Nanobody design against an actinomycete pyridoxamine 5'-phosphate oxidase

Target sequence: MSTLSMTSTEREEFLAGVHIGVFAVGRDGEAPLAAPVWYRYADGVVEIVTAARTRKVGVLRKSPEATLCVQREENPPAYVTVEGTVTIEPLPEGLVTEIAARYLGPKGAAKYAETAEDDTLLRLHVRTWRSTDFAKLG

Starting nanobody: QVQLVESGGGLVQAGGSLRLSCAASGSTLSDYIIGWYRQAPGKQRDFLAVIEDPRFIQYADSVKGRFTISRDNAKNTAYLQMNSLKVEDTAVYYCAARPDHGASPRYWGQGTQVTVSS

Here is the predicted structure of the unmutated complex.
Amino acid sequence: MSTLSMTSTEREEFLAGVHIGVFAVGRDGEAPLAAPVWYRYADGVVEIVTAARTRKVGVLRKSPEATLCVQREENPPAYVTVEGTVTIEPLPEGLVTEIAARYLGPKGAAKYAETAEDDTLLRLHVRTWRSTDFAKLG
Amino acid sequence: QVQLVESGGGLVQAGGSLRLSCAASGSTLSDYIIGWYRQAPGKQRDFLAVIEDPRFIQYADSVKGRFTISRDNAKNTAYLQMNSLKVEDTAVYYCAARPDHGASPRYWGQGTQVTVSS
Repeated sequence: MSTLSMTSTEREEFLAGVHIGVFAVGRDGEAPLAAPVWYRYADGVVEIVTAARTRKVGVLRKSPEATLCVQREENPPAYVTVEGTVTIEPLPEGLVTEIAARYLGPKGAAKYAETAEDDTLLRLHVRTWRSTDFAKLG
Repeated sequence: QVQLVESGGGLVQAGGSLRLSCAASGSTLSDYIIGWYRQAPGKQRDFLAVIEDPRFIQYADSVKGRFTISRDNAKNTAYLQMNSLKVEDTAVYYCAARPDHGASPRYWGQGTQVTVSS
């Protein structure tokens, strides 16, 4: 049987692409928190800029584990899911603009960055990969 | 696009109370994280309170115990109940709304003046 799994190179290239990712954090005895995020990926680390004063950041301070799932919705579909440990870090100057520019271009990113007061950096250190690319059926 | 309009500001004696309202239109407020901030002349805008839902509320130390943030999603309105007001609470008060994702900017109201007299 042919495998639908991506190679290490393929999954890293897929994750490094521009996607809206679903970022999920678990809670004991409750449904996970899940939210769409913009992100950037390189070298085993997913970077997400988010508001510091949110429930998901509060949960991460107690239990720093998260999942990010990204997909190609067009046929043939593809998915990459990563899991790992999250560190919460001070936001470096310019990072909001760099990440936003991936989605909005430079002008849109500059406008967006004006509204990013009280943001923090989440760094998801990838431990586990899952991937499927249905293009491999064909 | 959400539009926010604050109301309920005014002149109040020290020790008194005010309730600020933040009415939203153009979008459903329940989809947003709501915050209250204030800015005195010549100073930076200060964080006061944030609510995501009833189980997640945070306050600045300077107002904890005196101010209460709440929301009424049926009325598309958020509130800041301010008790035991002090002269140093004098400022323009702003509400802000932001989705819990990176695709949308934070939206600000135009502000409402609160003046606390001794």

The target site combines a basic stretch (Arg53, Thr54, Arg55, Lys56), an acidic one (Glu117, Asp118, Asp119), and uncharged surface around Pro36, Trp38, Tyr112 and Thr115. The nanobody starts with CDR2 against the basic stretch and CDR3 reaching across all three regions. Every structure and outcome described here is computed, not measured. Residues are numbered sequentially along each chain, not by an antibody scheme. Each trial makes swaps in the binder's parent sequence, meaning the best design so far.

Trial 1. D53E lengthens a CDR2 aspartate that forms a salt bridge with target Arg55, and G102R replaces a CDR3 glycine whose backbone hydrogen-bonds to target Tyr112. The result is a large predicted loss, so the parent sequence stays. No reliable pose emerges, although arginine may be too long for the space at 102.

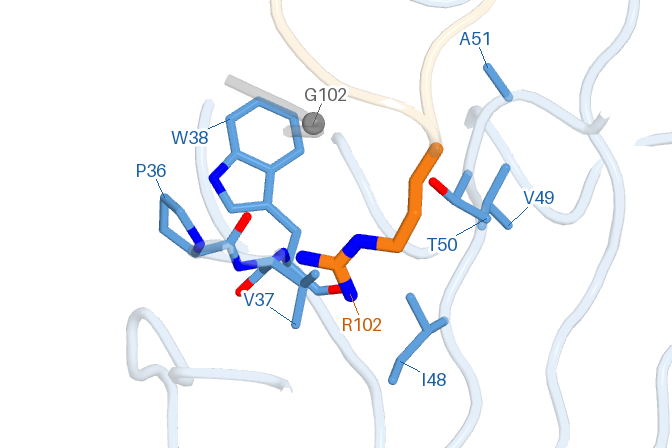
G102R laid onto the parent's pose near target Pro36, Val37 and Trp38, with the old side chain gray, the new one orange and target residues blue. Here and below, any dashes link polar atoms that lie close in one sampled model; the description keeps to bonds found in a majority of the models.

Trial 2. D53E returns with F56Y and P105F. Binder Asp53 pairs with target Arg55, Phe56 rests on target Arg53, Thr54 and Arg55, and CDR3's Pro105 grazes target Tyr112 and Thr115. The set is computed to be unfavorable and is dropped. The binder's placement is too uncertain to show why.

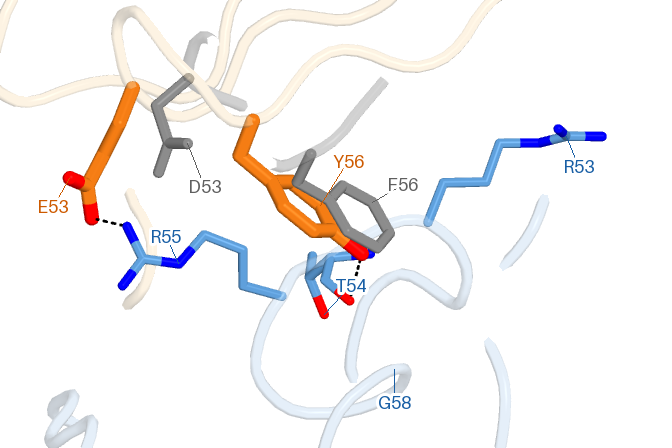
F56Y and D53E beside target Arg53, Thr54 and Arg55.

Trial 3. R55D reverses the charge of a CDR2 arginine that pairs with target Glu30 but lies near target Arg27 and Arg55. H101G removes a CDR3 side chain resting on target Pro36. Together they give a predicted gain and enter the parent sequence. Both new residues make only light contact, while binder Arg98 adds a hydrogen bond to the backbone of target Glu117. Relief of charge repulsion is a plausible cause, though glycine may also help the loop settle.

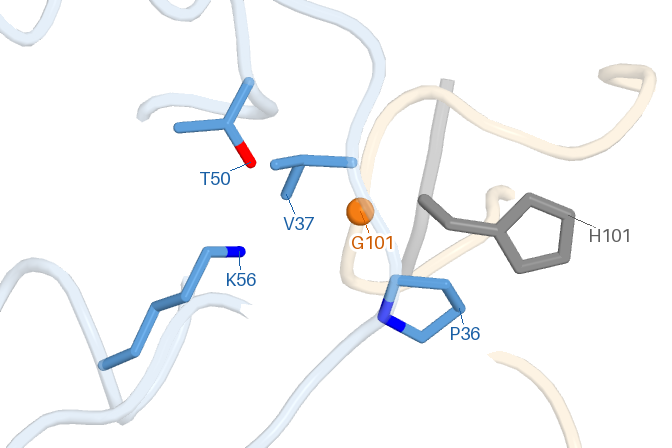
H101G with target Pro36, Val37, Thr50 and Lys56.

Trial 4. D55S changes the aspartate lightly touching target Arg55, and D100Y replaces a CDR3 residue that holds target Lys56 by a salt bridge and a backbone hydrogen bond. The prediction is essentially unchanged, and the parent sequence stands. Binder Ser55 hydrogen-bonds to target Arg55, whereas Tyr100 only brushes target Ala35 and Lys56. The effects may cancel, or neither position may need an acid.

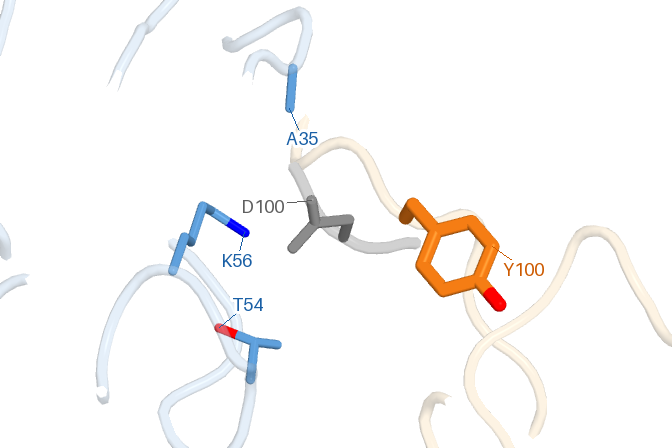
D100Y with target Ala35, Thr54 and Lys56.

Trial 5. E52L and D53A remove two CDR2 acids, one hydrogen-bonded to the backbone of target Arg55 and the other paired with its charge. G101Y enlarges a glycine skimming target Ala35, Pro36 and Lys56. A large predicted loss follows, and the swaps are discarded. Without a dependable pose, lost polar contacts and crowding at 101 are only possible explanations.

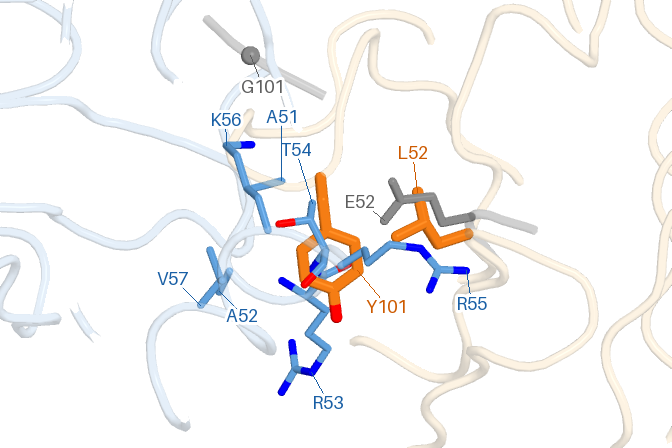
G101Y and E52L laid onto the parent's pose beside target residues Ala51 through Val57.

Trial 6. P54E alters a CDR2 residue with no lasting target contact. G102P and A103F change neighbors on target Pro36, Val37 and Trp38, which the glycine skims and the alanine packs against. The combination is computed to be favorable and becomes the parent sequence. Binder Pro102 now covers those residues, Phe103 reaches target Trp38, Leu104 and Tyr112, and binder Ser104 gains a backbone hydrogen bond to target Tyr112. Glu54 still makes no steady contact. Fuller burial of this hydrophobic patch probably helps, though no swap is tested alone.

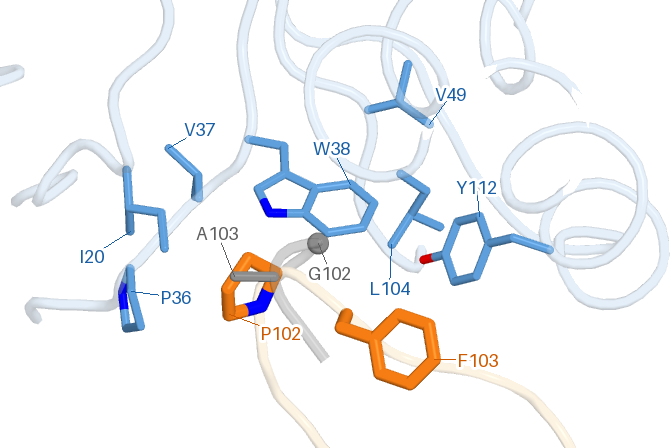
G102P and A103F among target Pro36, Val37, Trp38, Leu104 and Tyr112.

Trial 7. F56Y adds a hydroxyl to the ring lying on target Arg53, Thr54 and Arg55, and P105I replaces the proline grazing target Tyr112 and Thr115. This pair brings a predicted loss and is not kept. Binder Tyr56 hydrogen-bonds to the backbone of target Thr54, and Ile105 packs on target Thr115. However, binder Phe103 and Ser104 lose their hold on target Tyr112, suggesting that proline helps shape the loop.

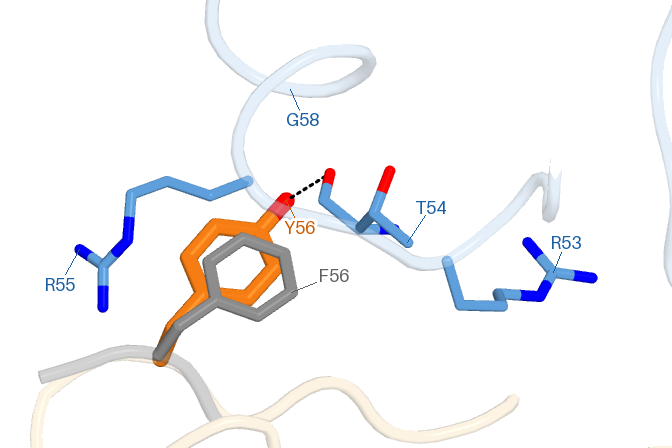
F56Y with target Arg53, Thr54, Arg55 and Gly58.

Trial 8. Q58E puts a charge on a CDR2 glutamine in faint contact with target Arg53, and P105K replaces the proline near target Tyr112 and Thr115. The pair is computed to be strongly unfavorable, leaving the parent sequence in place. Binder Glu58 forms salt bridges with target Arg53 and Arg61, and Lys105 rests on target Thr115. The same contacts with target Tyr112 disappear as in trial 7, which again points toward the missing proline.

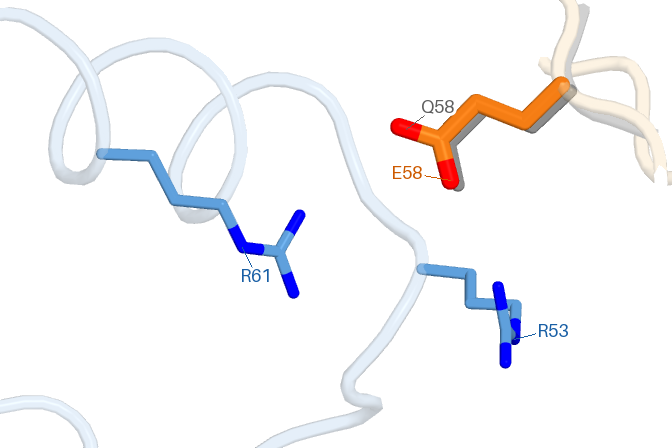
Q58E with target Arg53 and Arg61.

Trial 9. Q58E, at the glutamine near target Arg53, now accompanies R106I, at a CDR3 arginine loosely touching target Thr115, Glu117 and Asp118. The outcome is a predicted gain, and both swaps join the parent sequence. Binder Glu58 pairs with target Arg61. Ile106 packs against target Thr115 and makes a backbone-to-backbone hydrogen bond with it, while binder Pro105 settles onto the same threonine. Either swap could contribute, but the contrast with trial 8 suggests that Glu58 was not the problem there.

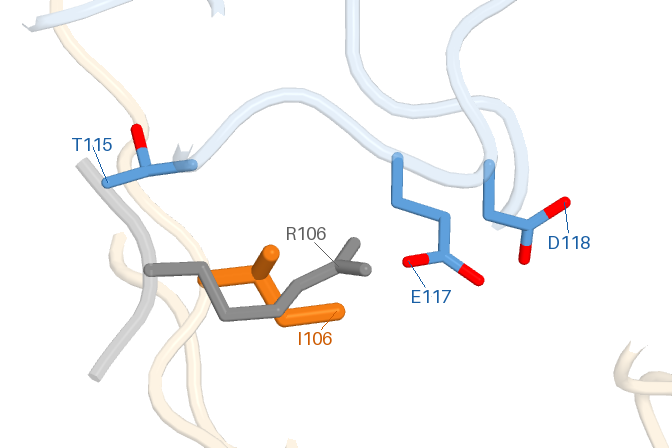
R106I with target Thr115, Glu117 and Asp118.

Trial 10. R98H, S104Y and P105N all fall in CDR3. Binder Arg98 packs on target Ala51, hydrogen-bonds to the backbone of Glu117 and Asp118, and pairs with Asp119. Binder Ser104 bonds through its backbone to target Tyr112, and Pro105 lies on target Thr115. The predicted loss is large, and none is retained. Binder Tyr104 reaches target Tyr112 and Asp119, but His98 and Asn105 make only slight contact, and Ile106 loses its backbone bond. Histidine, shorter and mostly neutral, probably cannot replace arginine at the acidic loop.

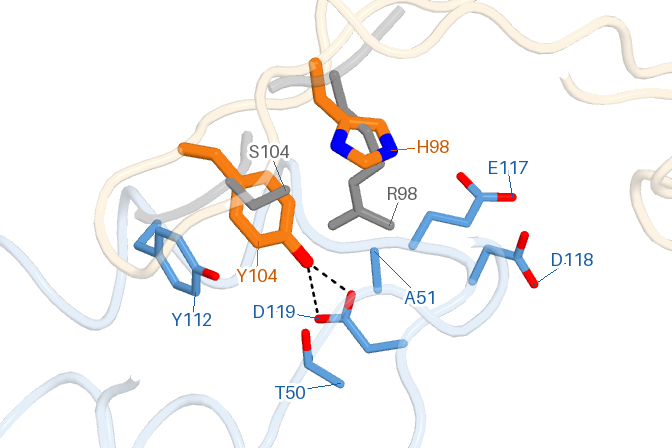
S104Y and R98H near target Ala51, Tyr112, Glu117, Asp118 and Asp119.

Trial 11. T28S in CDR1 and P99R in CDR3 change residues with no steady target contact, while I106F replaces the isoleucine on target Thr115. These swaps are computed to be unfavorable and are set aside. Binder Ser28 and Arg99 remain uninvolved. Phe106 keeps the backbone bond but packs on target Glu117 and Asp118, and binder Pro105 loses its packing on target Thr115. Acids are likely poor partners for the ring, though losing Pro99 could also alter the loop.

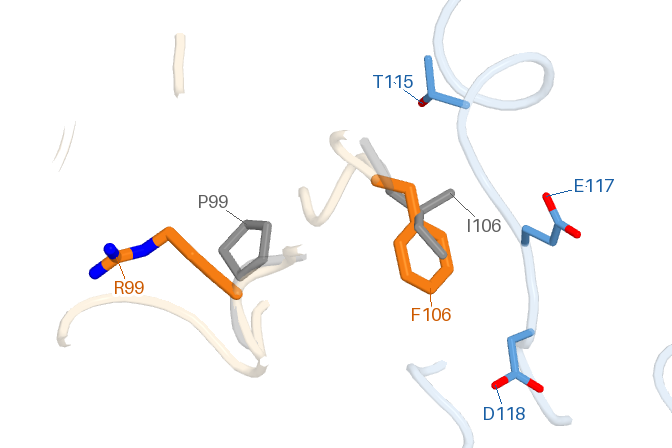
I106F and P99R, shown with target Thr115, Glu117 and Asp118.

Trial 12. E52R reverses the charge of the glutamate that binds both the backbone and side chain of target Arg55, and I106S shrinks the residue on target Thr115. A large predicted loss leaves the parent sequence unchanged. No trustworthy pose is found, but repulsion between arginines and reduced packing are both plausible.

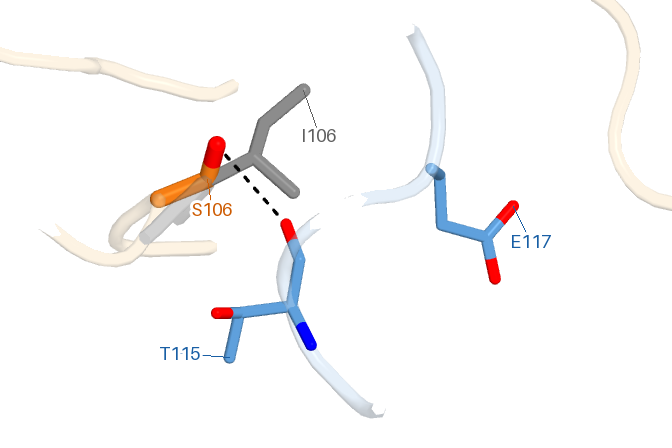
I106S with target Thr115 and Glu117.

Trial 13. V50W enlarges a CDR2 valine resting on target Arg53, and D53E lengthens the acid paired with target Arg55. They produce a predicted loss and are not adopted. Binder Glu53 keeps the salt bridge, and Trp50 spreads over target Arg53, Thr54 and Arg55. Binder Phe56 loses its packing on target Thr54, so the two rings may compete for space.

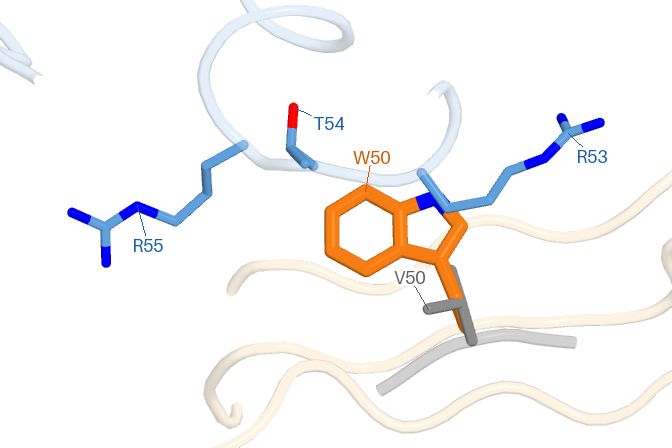
V50W with target Arg53, Thr54 and Arg55.

Trial 14. I33E places an acid at a CDR1 position brushing target Arg53 and Thr54, and P105R replaces the proline on target Thr115. This variant is computed to be strongly unfavorable, so the parent sequence holds. Binder Glu33 finds no salt bridge. Arg105 still packs on target Thr115, but neighboring Ile106 loses its backbone bond, consistent with a loop disturbed by proline's removal.

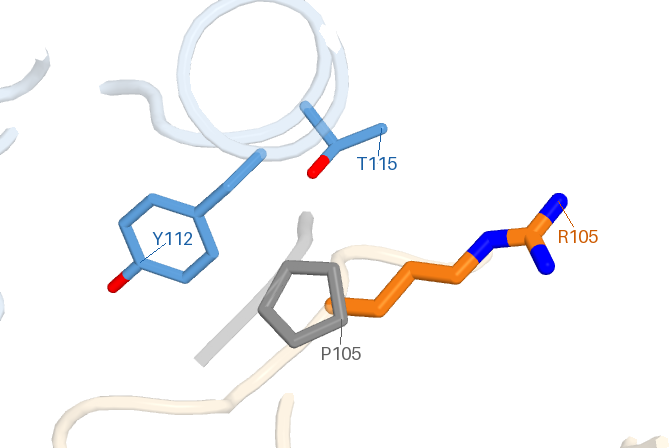
P105R with target Tyr112 and Thr115.

Trial 15. P105Y and I106K replace two binder residues packed on target Thr115, the second also bonded to its backbone. The result is a predicted loss, and neither swap is carried forward. Binder Tyr105 lies on target Lys111 and Tyr112, while Lys106 stays on target Thr115 and pairs with Asp118. Elsewhere, binder Arg45 and Glu58 lose their salt bridges to target Glu117 and Arg61, so the local additions may come at the cost of the wider fit.

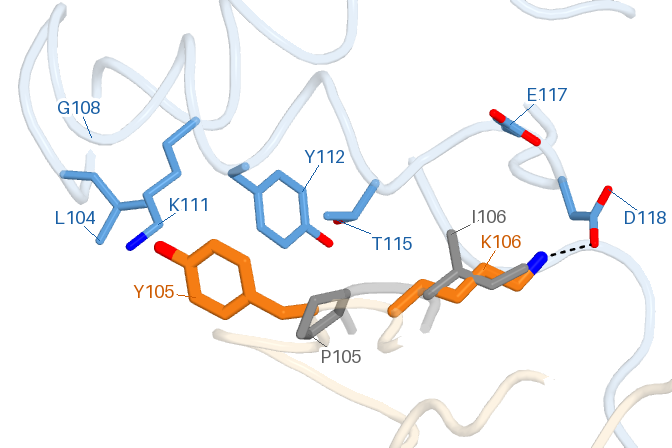
P105Y and I106K near target Lys111, Tyr112, Thr115 and Asp118.

The best design comes from trial 9 and carries P54E, R55D, Q58E, H101G, G102P, A103F and R106I. It shows a large predicted gain over the start, with a confidently modelled interface.

Final nanobody: QVQLVESGGGLVQAGGSLRLSCAASGSTLSDYIIGWYRQAPGKQRDFLAVIEDEDFIEYADSVKGRFTISRDNAKNTAYLQMNSLKVEDTAVYYCAARPDGPFSPIYWGQGTQVTVSS

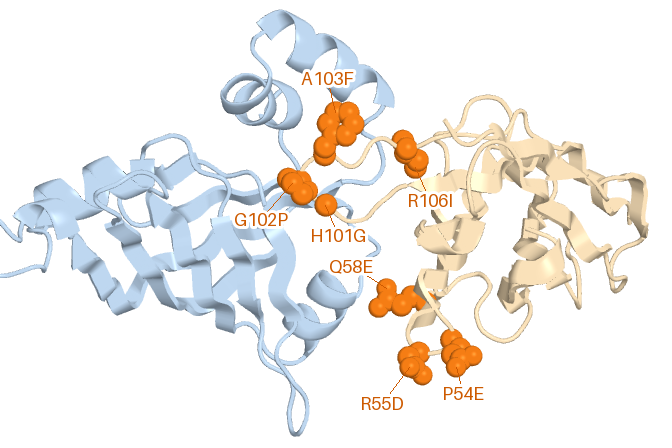
The final complex, with the target pale blue, the binder pale orange and side chains that differ from the start as orange spheres.

For this target, the predictions favor matching charge at the polar stretches and packing closely between them, although the swaps were always tested in groups. At the basic face, they favor binder Glu52 and Asp53 against target Arg55, Glu58 against target Arg61, and Val50 and Phe56 for packing. Binder position 55 accepts aspartate or serine, and the salt bridge from Asp100 appears replaceable. At the acidic loop, they favor binder Arg98, supported by framework Tyr37 and Arg45. On the uncharged surface, they favor binder Pro102 and Phe103 around target Trp38, the Ser104 backbone on target Tyr112, and Pro105 and Ile106 on target Thr115.

The predictions argue against positive charge at binder positions 52 and 55, large side chains at 50 and 101, and arginine at 102. Every variant that replaces Pro105 gives a predicted loss, and new salt bridges do not appear to compensate when CDR3's contacts with target Tyr112 or other established pairings give way.